Side chains at the interface of a minibinder and a TipAS domain

The starting design is an 82-residue minibinder with four helices. It sits against a largely helical target, a TipAS antibiotic-recognition domain-containing protein from Campylobacterales. All structures and changes in binding described here are computed, with none measured in the lab.

Target sequence: MKTNEYIDSCKIALKKEQEKSLLETNNWSHVNKEEVHKNWNLLYAKIAEELDTLNPLDTKAQDFISEHYKIVSVFYKPSKEAYIGMSLFYKEDEGMKTFHKSFHIKMLDFLEEAISIYAYKNL

Starting binder sequence: SEYEEKLERLFRTDPKKAYEYAEARFDRLAKRRGPGSGPKSSSLARLRMLLFFLYDAVYGAKSTEAALAAVRSFIRALRALE

Modelled complex:
């Protein structure tokens, strides 16, 4: 549903906002990597358990994305475009793709749609 | 390259030391480039994010395939920085 121009703007927003946050936070020195790792894995395990029956529009799905947004907000609070761009990055990078698929084969498509819905409604 | 081959070899034999090796490389690149050092700052941001997920691959123990994919993504991002 997204145009190529909008996709490009989301990718640009992601890059610029990550760059700015690294500069402002001394390379994310404030982030506790052990805690982030734990919370990310716990969330994705919960999503994976229900993913076969989970509709991205459902309240439960949007609650999961709210938790995902809180985790990413530890780094910096992404804009609408940057958060959507993050979901696209997950689908493009081989390591991120493999990481997400390790929880559930449908994880990437679910996140792309659910994050887009969340971002438009809340950001 | 010789660094990339060593990192992959090290990851297969001593994953925790491989992570430390990757982290040290990132720290040197970040120090050399400094804040606001030019157009490759966004590539450094991507590399930092991939380093966080490399931590997961080493300490999360999801699968060998996932771990190797994470290492290769890190190496690919490193090449983009030169």

The binder's third helix makes most of the contact. Its Met49 and Phe52 lie against target Trp28 and Phe75, and its Phe53 meets target Trp40, Met96 and Phe99. The loop before this helix reaches target Lys15 and Glu19, while the fourth helix runs past target Gly95 and Thr98. Each mutant is built from, and compared with, the best design so far, called the working design.

Phe52→Tyr, in the third helix, gives a poorer predicted binder. The phenylalanine rests against target Trp28, Val31, Lys33 and Phe75, and the mutant cannot be placed reliably on the target. Tyrosine adds only a hydroxyl, which may be hard to accommodate in these mostly nonpolar surroundings.

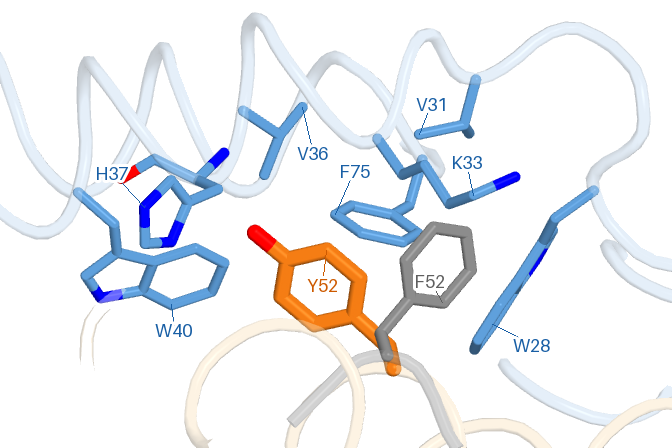
Phe52→Tyr near target Trp28, Val31, Lys33 and Phe75, with the old side chain gray, the new one orange and target residues blue. Only one of the repeated predictions is pictured each time, with dashes for its possible hydrogen bonds; the text follows the consensus of the predictions, so the two can differ.

With Lys62→Arg, in the loop after the third helix, predicted affinity increases. Lysine only leans on target Phe103. Arginine keeps that contact and adds hydrogen bonds to target Asn41 and Ser102, although binder Ser41 loses its bond to target Glu19. The broad guanidinium group probably helps by reaching polar partners that lysine misses. Arg62 enters the working design.

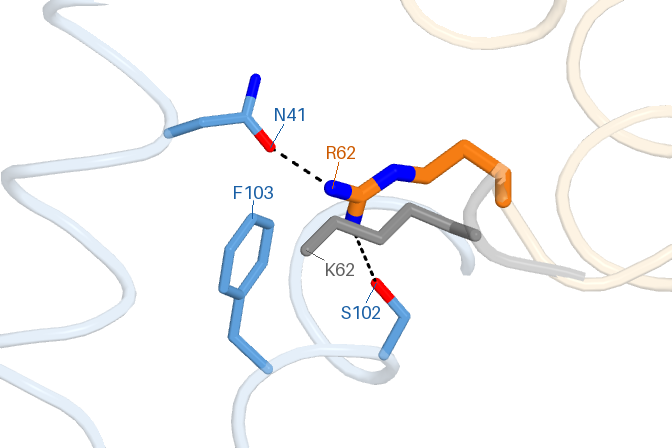
Lys62→Arg with target Asn41, Ser102 and Phe103.

The mutant combining Ala30→Ser, Arg46→Leu, Phe53→Tyr and Ala69→Leu comes out far behind in the prediction. Beforehand, Ala30 grazes target Asn27, Arg46 lies on target Phe89, Phe53 occupies its hydrophobic patch, and Ala69 meets target Thr98. No dependable arrangement emerges afterward, and the loss cannot be assigned to one mutation.

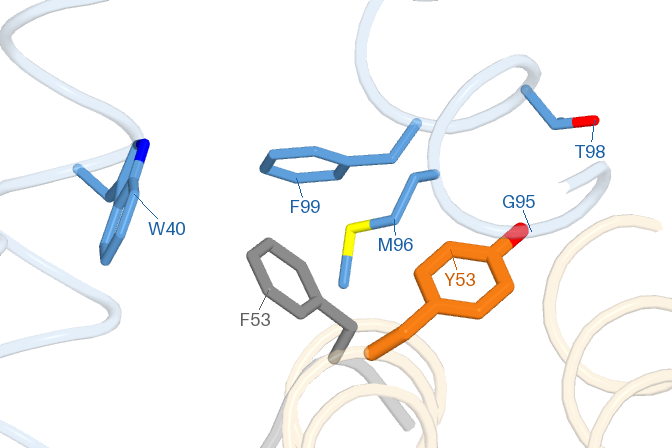
Phe53→Tyr among target Trp40, Met96 and Phe99.

Ala45→Ile with Phe53→Trp is predicted to diminish binding sharply. Both enlarge side chains on the contact face of the third helix, where Ala45 sits against target Gln18 and Leu22. Crowding at either site is plausible, but the model offers no trustworthy complex in which to check.

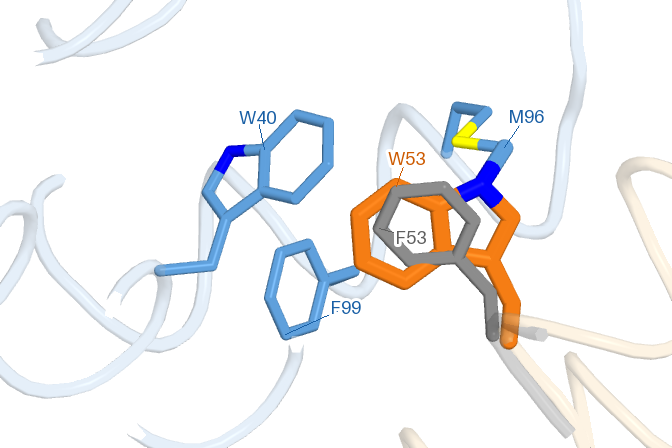
Phe53→Trp beside target Trp40, Met96 and Phe99.

Pro35→Leu, in the loop before the third helix, underperforms badly in silico. The proline has no consistent target contact in this working design, so contacts do not explain why the mutant's placement becomes uncertain. Proline restricts the backbone, and replacing it may alter the loop's shape.

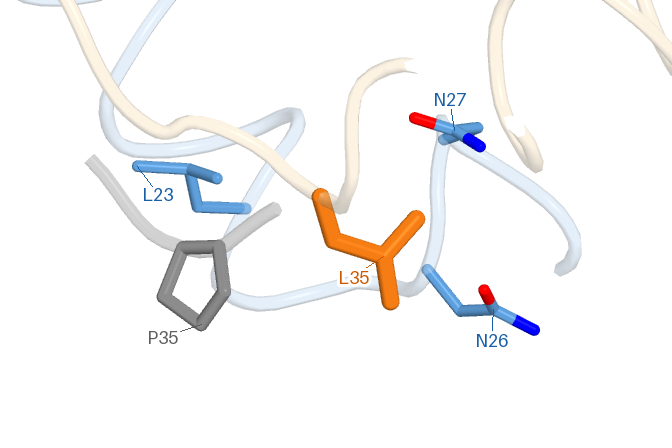
Pro35→Leu near target Leu23, Asn26 and Asn27, with the mutant laid onto the earlier design's pose.

Arg46→Asn and Ala66→Phe together make a much poorer predicted binder. The first shortens the side chain lying on target Phe89, and the second puts a large ring where the fourth helix just skims target Thr98. Lost packing or added bulk could be responsible, but the modelled complex is too uncertain to tell.

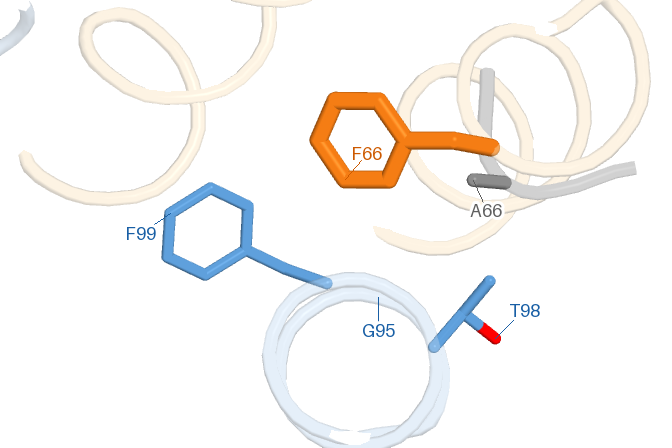
Ala66→Phe near target Gly95, Thr98 and Phe99.

Asp56→Asn with Ala70→Leu is predicted to boost binding greatly. In the fourth helix, Ala70 hardly reaches target Gly95, whereas leucine settles against target Gly95, Met96 and Phe99. In the third, Asn56 sheds aspartate's charge and keeps its contacts with target His37 and Phe99, though here it lacks the hydrogen bond to target Asn41. Binder Glu23 also gains a salt bridge to target Lys33, and Arg62 trades its bond to target Asn41 for one to the backbone of target Ser102. Fuller hydrophobic packing and less charge beside a ring are both reasonable explanations, and the pair is carried forward.

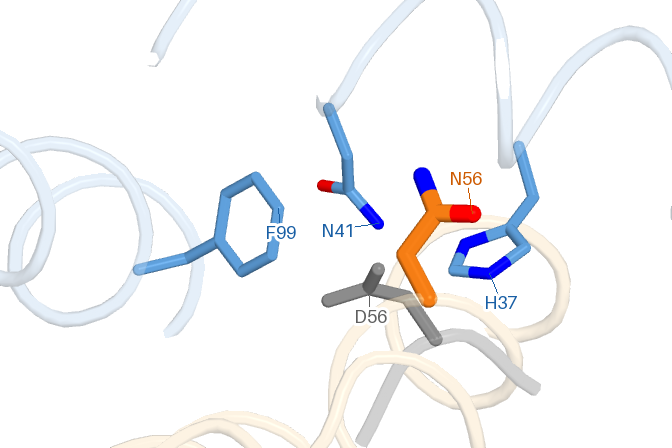
Asp56→Asn with target His37, Asn41 and Phe99.

The combination of Ser42→Ala, Arg48→Phe, Tyr55→Asp and Ala77→Thr outperforms the working design in silico. Phe48 takes over arginine's place on target Leu22 and Trp28, which should suit an uncharged ring. Asp55 gives up tyrosine's packing on target Lys33 and Glu34 but hydrogen-bonds to target His37. Ala42 touches target Lys15 less than serine does, and position 77 makes no lasting contact either way. New hydrogen bonds join the backbone of binder Gly38 and Pro39 to target Lys15, and binder Tyr19 to target Lys33. All four mutations are kept, and the credit belongs to the set.

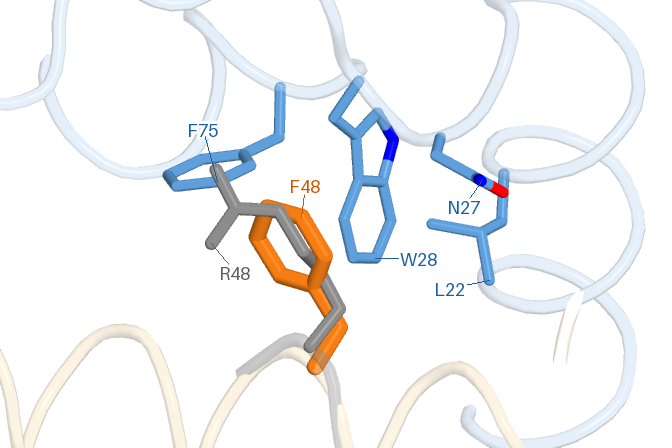
Arg48→Phe near target Leu22, Asn27, Trp28 and Phe75.

Phe26→Tyr with Gly60→Ser leaves predicted affinity about unchanged. In the second helix, Tyr26 turns a glancing contact with target Asn27 into packing and a hydrogen bond. Ser60, like glycine, only brushes target Asn41. Binder residues 43 to 45 lose their hydrogen bonds to target Glu19, which may offset the gain. Neither mutation is kept.

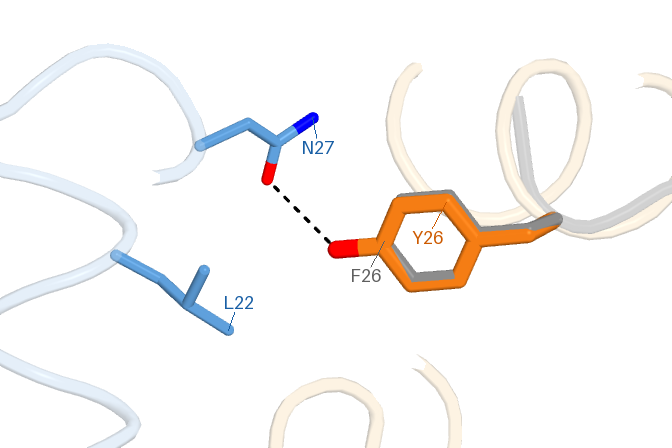
Phe26→Tyr near target Leu22 and Asn27.

For Phe26→Arg, Gly36→Gln, Lys40→Glu and Phe52→Glu together, predicted affinity decreases. Glu52 forms a salt bridge with target Lys33 but lacks the ring's contacts with target Val36, His37 and Trp40. The charge reversal at loop position 40 removes a salt bridge to target Asp8. Gln36 reaches target Glu19, while Arg26 finds no regular partner. The new interactions apparently fail to repay the lost ones.

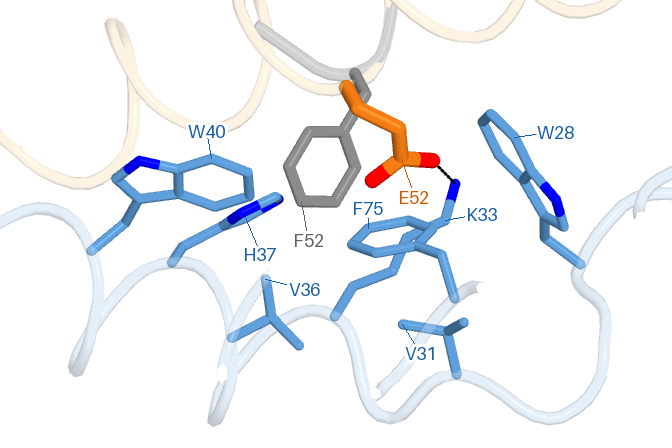
Phe52→Glu among target Trp28, Lys33, Val36, His37, Trp40 and Phe75.

Pro35→Leu paired with Glu65→Ala comes out behind in the prediction. Pro35 by now rests on target Leu23, and leucine does not hold that contact. In the fourth helix, alanine retains little of glutamate's packing on target Thr98. Binder backbone hydrogen bonds to target Lys15 and Glu19 also disappear, consistent with a shifted loop.

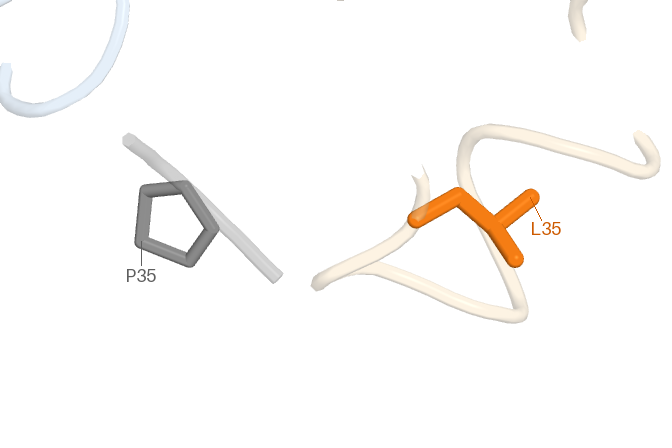
Pro35→Leu, with the old binder laid onto the new pose and no target residue close enough to draw.

Pro35→Leu with Ser37→Pro is roughly level with the working design in silico. Leu35 again misses target Leu23, which Pro37 lightly touches instead of serine's faint contact with target Lys15. The loop's backbone bonds to target Lys15 are lost, while binder Phe48 gains contact with target Asn27. The new proline may restore some stiffness, so Pro35 appears replaceable in some settings. The working design stays as it is.

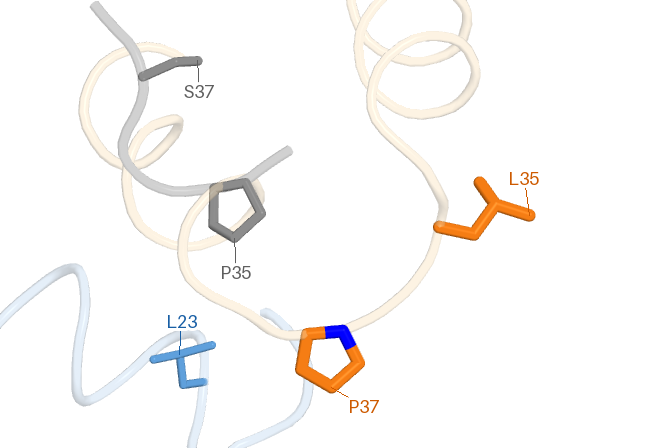
Pro35→Leu and Ser37→Pro near target Leu23, with the old binder laid onto the new pose.

A mutant carrying Lys6→Arg, Ser37→Pro, Phe48→Asp and Ile75→Leu is a far poorer predicted binder. Binder positions 6 and 75 stay clear of the target, and Pro37 grazes target Glu19. Asp48 still meets target Leu22 and Trp28, but a short, charged side chain is probably costly against those nonpolar groups. The loop also loses its backbone bonds to target Lys15 and its salt bridge to target Asp8, so the cause may be shared.

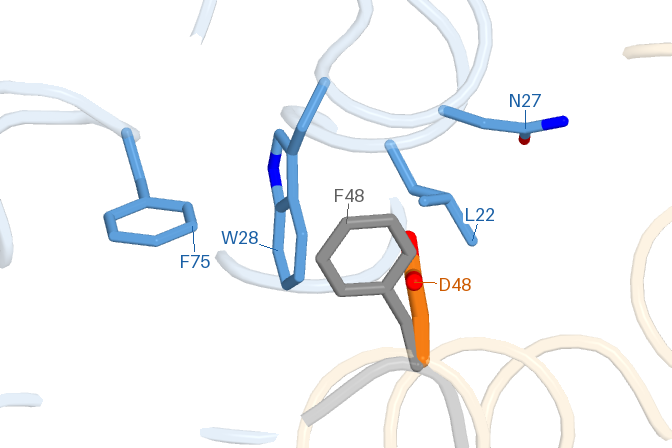
Phe48→Asp beside target Leu22, Asn27, Trp28 and Phe75.

With Phe52→Ala alone, predicted affinity decreases steeply. The ring spans target Lys33, Val36, His37, Trp40 and Phe75, and without it the model finds no convincing way to seat the binder. A methyl group presumably leaves this site unfilled. Together with the tyrosine result, this suggests a need for both bulk and a nonpolar tip.

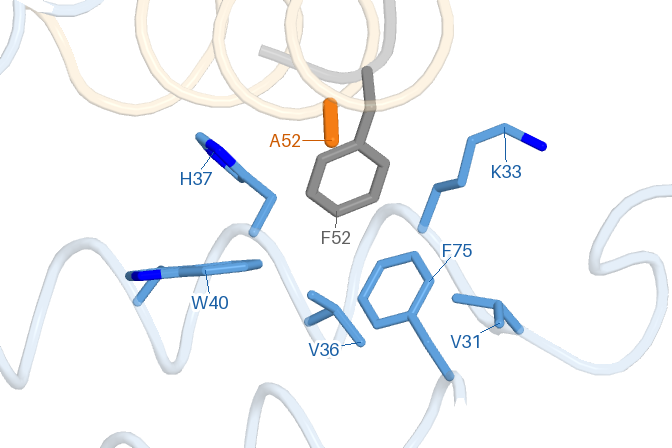
Phe52→Ala among target Lys33, Val36, His37, Trp40 and Phe75.

Ala30→Val, Ala42→Ile, Ala45→Gly and Phe48→Met jointly underperform by a wide margin in silico. Val30 still only skims target Asn27, Ile42 presses more closely on target Lys15, and Met48 keeps the contacts with target Leu22 and Trp28. Gly45 loses alanine's packing on target Gln18 and Glu19 and its backbone bond to the latter. Glycine may also loosen the start of the helix. The loop's links to target Lys15 and Asp8 break again, and no single mutation can be blamed.

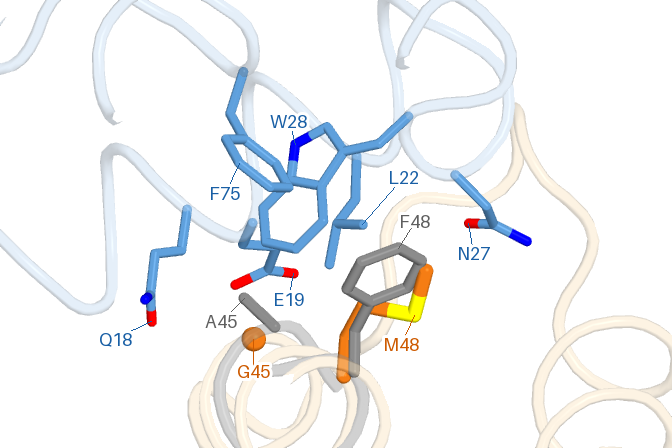
Phe48→Met and Ala45→Gly near target Gln18, Glu19, Leu22 and Trp28.

Phe53→Tyr with Asp55→Asn is predicted to diminish binding severely. Tyr53 keeps the old ring's partners, reaches target His100 and hydrogen-bonds to target Tyr90. Asn55 contacts target His37 just as aspartate does. These local contacts do not explain the drop, although binder Tyr19 and Ser43 lose their bonds to target Lys33 and Glu19. Burying the hydroxyl or removing the charge may carry a cost, so added contacts need not improve a prediction.

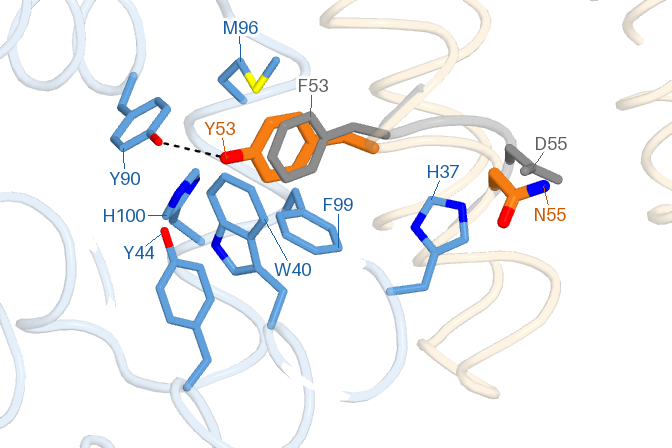
Phe53→Tyr and Asp55→Asn with target His37, Trp40, Tyr90, Met96, Phe99 and His100.

Ala66→Val makes little difference to predicted binding. Valine extends alanine's packing from target Thr98 to Phe99, while neighbouring binder Glu65 loses contact with target Thr98. This site seems to tolerate modest growth without rewarding it, and alanine stays.

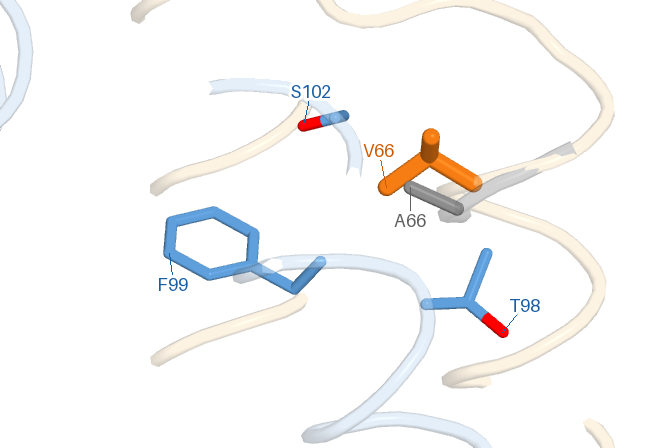
Ala66→Val near target Thr98, Phe99 and Ser102.

The best design overall carries Ser42→Ala, Arg48→Phe, Tyr55→Asp, Asp56→Asn, Lys62→Arg, Ala70→Leu and Ala77→Thr. It is a far better predicted binder than the start, and its interface is modelled with confidence.

Final binder sequence: SEYEEKLERLFRTDPKKAYEYAEARFDRLAKRRGPGSGPKSASLARLFMLLFFLDNAVYGARSTEAALALVRSFIRTLRALE

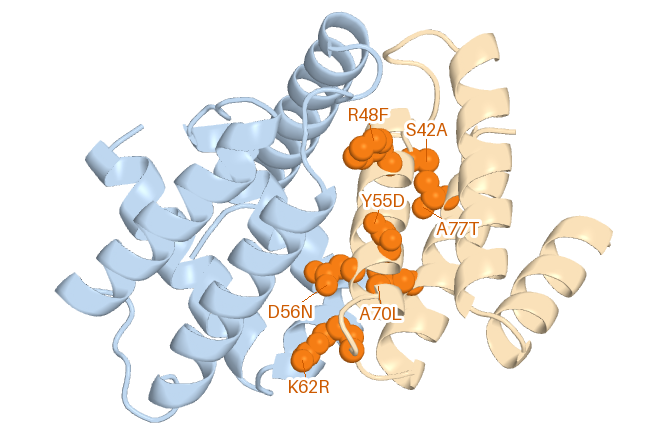
The final complex, with the target pale blue, the binder pale orange and side chains that differ from the start as orange spheres.

Against this target, the predictions favor a nonpolar face on the binder's third helix. The clearest case is Phe52, set among target Val36, Trp40 and Phe75. Met49 and Phe53 lie alongside it, Phe48 covers target Leu22 and Trp28, and Leu70 extends the packing over target Met96 and Phe99. Around this face, the favored design has Arg62 at target Ser102 and Phe103, Asp55 and Asn56 at target His37, and a loop engaging target Asp8, Lys15 and Glu19.

The predictions argue against shrinking binder Phe52 or adding a hydroxyl to it, and against replacing Pro35 on its own. On weaker evidence from combined mutations, they also disfavor acidic side chains at binder positions 48 and 52, tyrosine or tryptophan at 53, a large ring at 66, and replacing Ala45 or Arg46.